Researcher: The target is guanylate kinase from Paenibacillus.

Target sequence: MKKKLYILMAYSGAGKTEIAKHLETKGYNVLQSYTTRQPRYENEYGHMFCTAEEYEEFKSKGEIAAYSLIEGNHYFSTKNQLYNTDIYVCDPDGIVDLKQKTKDIEFITIYIKVDKSTRIKRMQKRGDSVDKILSRITQDGIKFRDKKFDYKVVNYDFDKAVKIIEFIIKTENEEV

Starting minibinder: QSFRAELEYQAENFDLLKDYIRANKAFDLRAKFSDKLAEVQKYLENVRNGKVDLDEFRREVQKLQFDVLRSQSDDQ

Here is the predicted structure of the unmutated complex.
Amino acid sequence: MKKKLYILMAYSGAGKTEIAKHLETKGYNVLQSYTTRQPRYENEYGHMFCTAEEYEEFKSKGEIAAYSLIEGNHYFSTKNQLYNTDIYVCDPDGIVDLKQKTKDIEFITIYIKVDKSTRIKRMQKRGDSVDKILSRITQDGIKFRDKKFDYKVVNYDFDKAVKIIEFIIKTENEEV
Amino acid sequence: QSFRAELEYQAENFDLLKDYIRANKAFDLRAKFSDKLAEVQKYLENVRNGKVDLDEFRREVQKLQFDVLRSQSDDQ
């Protein structure tokens, strides 16, 4: 029986980080990807911060699973993290890397949808410029074009959307 | 595990799916699943009355879950 890892995917402003944080309070282990970027503020959620030397050590041992280089900084998950977590927030391109690196994990994709107008309002409210919002919408459109998902959950009500995601996870974990 | 605890869990999940279908602004979900909702409601009543096995109700709730949540997978 394969270990299952649930992949949460969503456009910018859809609330995937908040959903993942809430699922942690329910006892799910959310993968925190490593990065060599410096934290932007104290106790920043979403990453495990490491040095370039630590990255090279992971790389030399063949431990790197999904990997991106963004503005000179390494962003990655490790094979050990895939086996020891329940939920991984990553984009559609990351899943291809994961499937190539591990053969004994079943990846189950859950797309979280929020109306475009609502996502734009959220980005505006947090102070994003018009140019930044347009850039994110364009990049999200490219990343998600022609992508397929196992499940789609409309986040119409945060608490209920989280419960629906939990229901998916519990049902899938019961299947042989 | 008890029969009652499992029944309450599946009934709660069914209520959650009903709310999701009803709250979705696309009325197509409501129309598409109205007959299935009535059918699963009948299974729930029959389990409570001892006429149908709890495993049948569980399977119908899980099938509804898959049909509702997967039917929109291509709708980007």

Modeller: All structures and changes in binding discussed here are predicted, not measured.

Researcher: Assess whether L17R/Y20L damages binding.

Modeller: It does; predicted binding suffers badly, and no reliable pose emerges. On binder helix 1, L17 only grazes target F167, whereas Y20 contacts target V153, V154, Y156 and I164 and hydrogen-bonds to the V154 backbone. Leucine lacks tyrosine's reach and hydroxyl, a likely cost, though L17R may contribute.

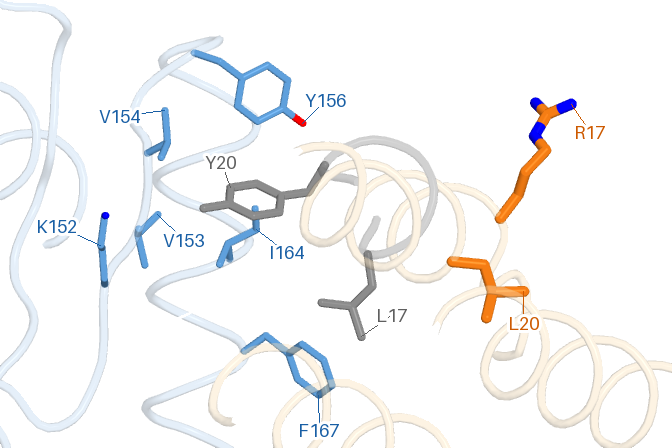
L17R/Y20L overlaid on the earlier pose, with old side chains gray, new ones orange, and target residues, including V154, Y156 and F167, blue. Throughout, dashed lines are the polar contacts of just the one model drawn; the text counts only contacts that most of the models share.

Researcher: Tell me what N13Y does to affinity.

Modeller: It sharply lowers predicted affinity. Binder N13, on helix 1, rests against target F167. Tyrosine may be too bulky there, but without a dependable pose the cause stays uncertain.

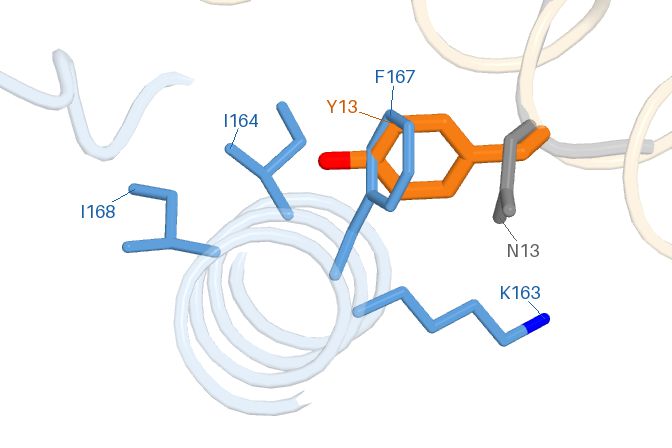
N13Y overlaid on the earlier pose near target K163 and F167.

Researcher: Does L16V/Y20K/R70Q compromise recognition?

Modeller: Yes, severely in the prediction, which cannot place the binder reliably. Binder L16 originally meets target K160 and K163, while binder R70 contacts target Y151 and the D150 backbone. Losing the Y20 ring is again a suspect, but isn't isolated.

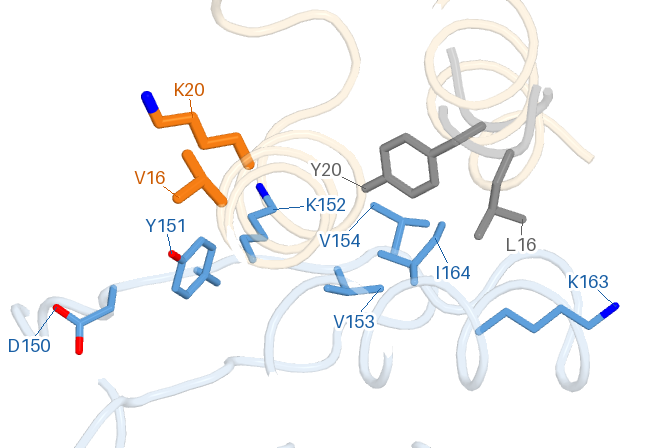
L16V/Y20K overlaid on the earlier pose near target V154, K163 and I164.

Researcher: Would Q65F make binding worse or better?

Modeller: Better, as modelled, so this design becomes the incumbent. On binder helix 3, Q65 touches target F167 and I168; F65 touches target I164 and F167. A nonpolar ring probably suits this hydrophobic helix face better than an amide, even though binder V61 loses contact with it.

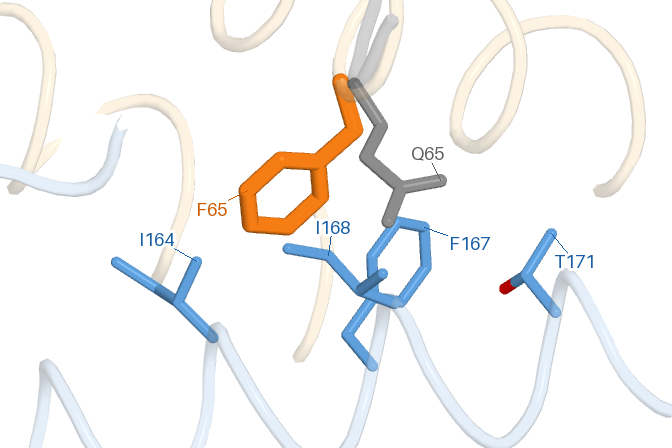
Q65F beside target I164, F167 and I168.

Researcher: What would you expect L16I/R58Y to do to binding strength?

Modeller: I'd expect it to weaken binding greatly. Binder I16 keeps target K163 and I164 but loses K160, perhaps because isoleucine branches closer to the backbone. Binder position 58, previously without a lasting contact, only brushes target E174. Their effects can't be separated.

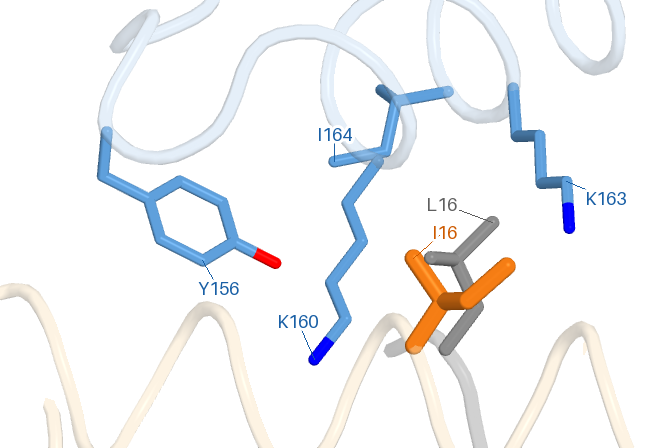
L16I beside target K160, K163 and I164.

Researcher: Following V61F/S73T, how does the design compare with the incumbent?

Modeller: It is predicted to bind better, and both helix 3 substitutions carry forward. Binder F61 reaches target F167, which V61 no longer does, and binder Y9 and Q10 also gain contact with that ring. Where S73 skims target F149, T73 settles against target F149, Y151 and K152. Fuller packing at either site could explain the gain.

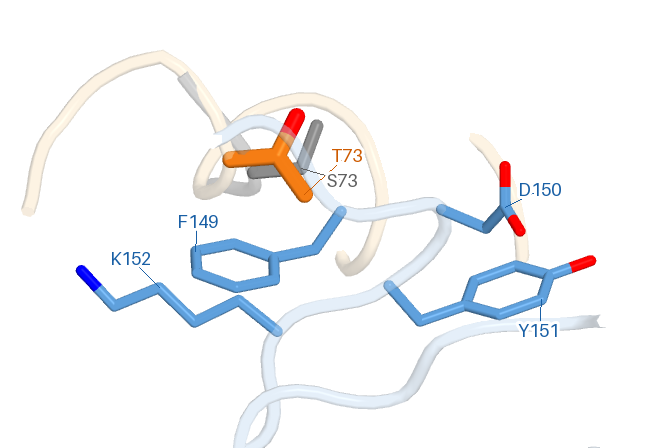
S73T beside target F149, Y151 and K152.

Researcher: Assess whether L16I/Q62E/L69K damages binding.

Modeller: It does; computed binding falls steeply, leaving no trustworthy pose. Binder L69 lies against target Y151, I164 and I168, a largely nonpolar site that probably disfavors lysine's charge. However, Q62E also charges a position contacting target F167 and T171, and L16I recurs.

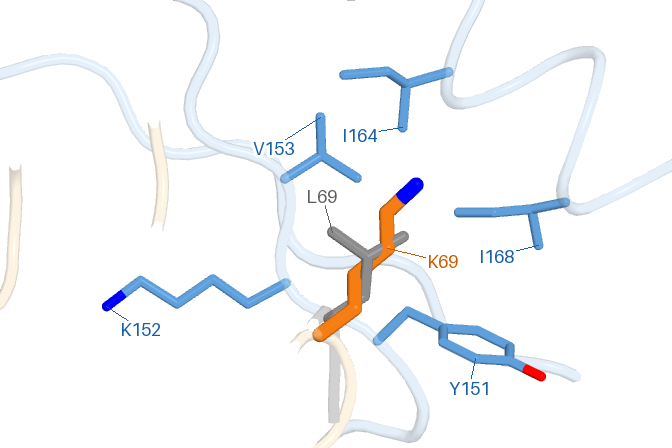
L69K overlaid on the earlier pose near target Y151, I164 and I168.

Researcher: What does D19M do to affinity?

Modeller: It greatly lowers predicted affinity. Binder D19, on helix 1, forms a salt bridge with target K160 and a hydrogen bond with target Y156. Methionine still touches K160 but makes neither bond, suggesting that this site needs the carboxylate's polar interactions.

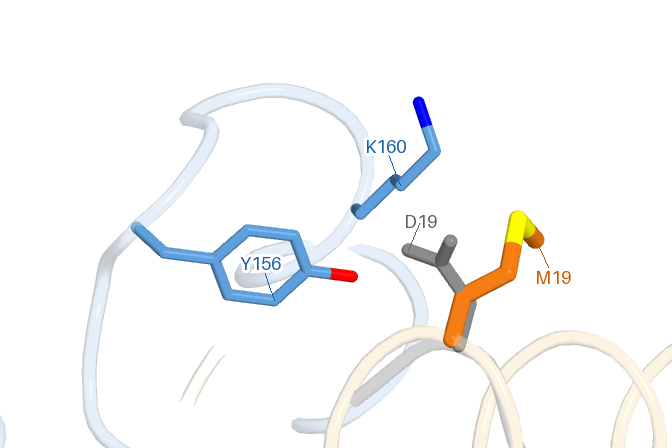
D19M beside target Y156 and K160.

Researcher: Does Y9I/L69V/Q72H compromise recognition?

Modeller: Yes, modelled recognition is worse, though the drop is less severe. Binder position 9 loses target F167 and K170, and position 72 loses its packing and hydrogen bond with target K152. The shorter binder V69 keeps its backbone bond to K152 but no longer reaches target I164. Any of these losses could matter.

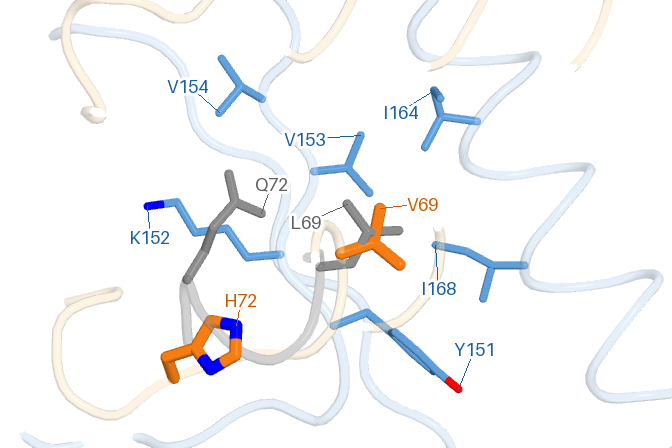
L69V/Q72H beside target Y151, K152 and I164.

Researcher: Would R59K/F66R/L69M make binding worse or better?

Modeller: Better, by prediction, making this the incumbent. F66R trades packing against target Y151 and T171 for a salt bridge with target E175, and binder R70 gains one with target E172. Binder M69 loses target I168 but retains Y151, I164 and the K152 backbone bond. Binder position 59 has no lasting contact either way. Charge pairing plausibly helps, though no substitution is isolated.

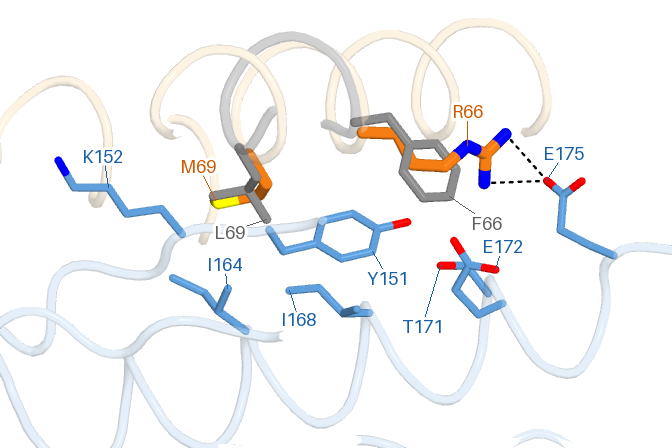
F66R/L69M beside target Y151, I164, E172 and E175.

Researcher: What would you expect from Y20E/R58E?

Modeller: Much weaker predicted binding, with no reliable placement. Y20E removes the ring lying against target V154, Y156 and I164, while R58E puts an acid where arginine grazes target E174. Lost packing and repulsion are both plausible.

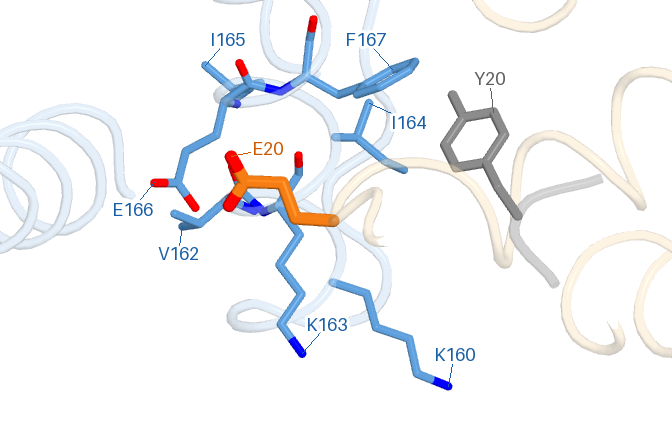
Y20E overlaid on the earlier pose, with target K160, K163 and I164.

Researcher: Following Y9N/F65I/M69F, how does binding compare with the incumbent's?

Modeller: It is predicted to be far worse. Binder N9 loses target F167, while binder I65 keeps it but gives up target I164 and I168. Binder F69 retains its backbone bond and exchanges target Y151 for V153 and I168. Thinner coverage of the target helix at positions 9 and 65 may be responsible.

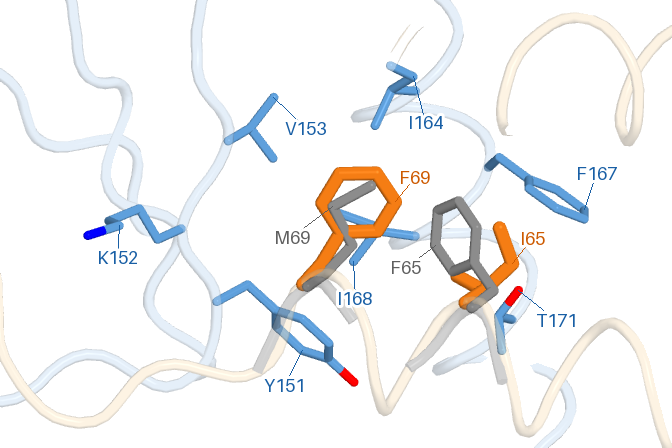
F65I/M69F beside target Y151, I164, F167 and I168.

Researcher: Assess whether N13Y/Y20E damages binding.

Modeller: It does; modelled binding suffers heavily. Binder Y13 adds contact with target K163, and binder E20 hydrogen-bonds to the target backbone at V154 and N155. Yet binder positions 19, 20 and 23 all lose target Y156, which may outweigh those gains. N13Y is also costly alone.

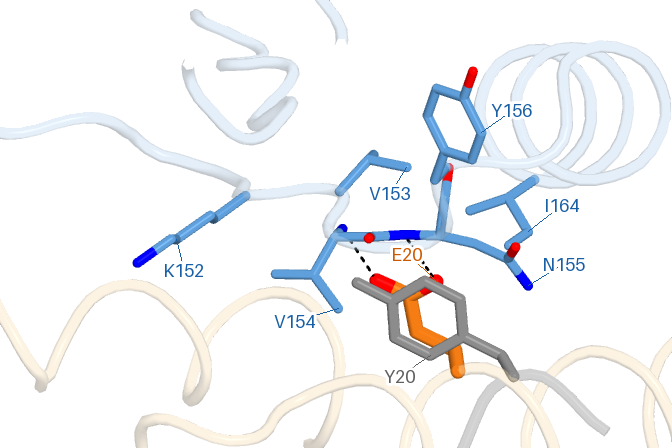
Y20E beside target V154, N155 and Y156.

Researcher: Tell me what L16M/A31D/R58E does to affinity.

Modeller: Predicted affinity drops sharply. Binder position 16 shifts from target K160 toward F167, and binder D19 loses its hydrogen bond to target Y156 and its packing against K160. Binder E58 sits near target E174, suggesting repulsion. Position 31, on binder helix 2, makes no persistent contact before or after.

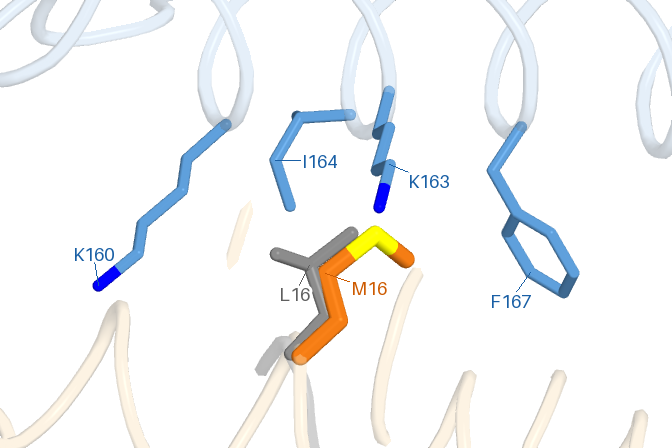
L16M beside target K160, K163, I164 and F167.

Researcher: Does L16M/Y20E/A31D compromise recognition?

Modeller: Yes, predicted recognition is far poorer. Binder M16 again loses target K160, and binder D31 remains unengaged. Binder E20 keeps the bond to the target V154 backbone, but both it and binder D19 lose target Y156. That backbone bond apparently isn't enough.

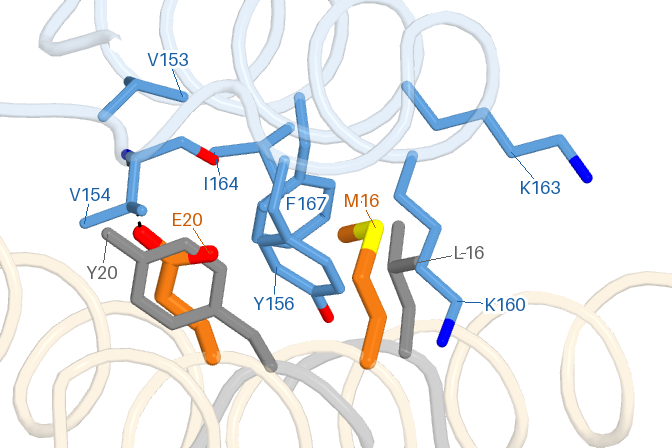
L16M/Y20E beside target V154, Y156 and K160.

Researcher: Which design is best overall?

Modeller: The one carrying R59K/V61F/Q65F/F66R/L69M/S73T. It is predicted to bind far better than the start, with a confidently modelled interface.

Final sequence: QSFRAELEYQAENFDLLKDYIRANKAFDLRAKFSDKLAEVQKYLENVRNGKVDLDEFRKEFQKLFRDVMRSQTDDQ

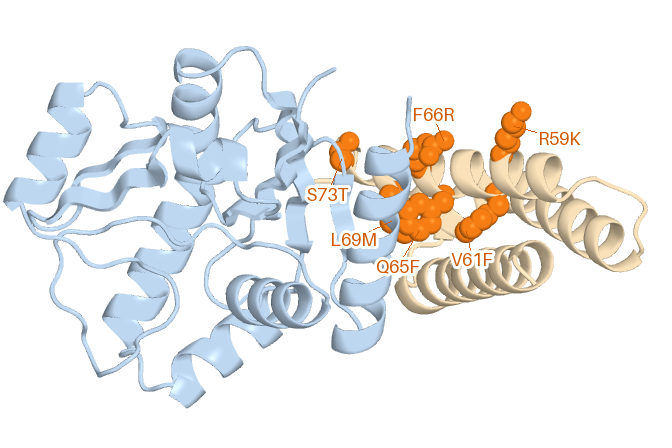
The final complex, with the target pale blue, the binder pale orange and substituted side chains as orange spheres.

Researcher: What does this target want from a binder?

Modeller: The predictions favor hydrophobic coverage of target I164, F167 and I168 by binder helix 3. Phenylalanine at 65 has the clearest support, joined by phenylalanine at 61 and methionine or leucine at 69. From combined substitutions, they also favor binder Q72 and T73 along the target strand around Y151 and K152, and arginines at 66 and 70 facing target E175 and E172.

On binder helix 1, they favor the starting residues: aromatic Y9 and compact N13 against target F167, leucine at 16 against target K160 and K163, acidic D19 linking target K160 and Y156, and Y20 supplying both a ring and a hydrogen bond at target V154. They argue directly against tyrosine at 13 and methionine at 19. Less directly, they discourage replacing L16 or Y20, shortening or charging position 69, and placing an acid near target E174.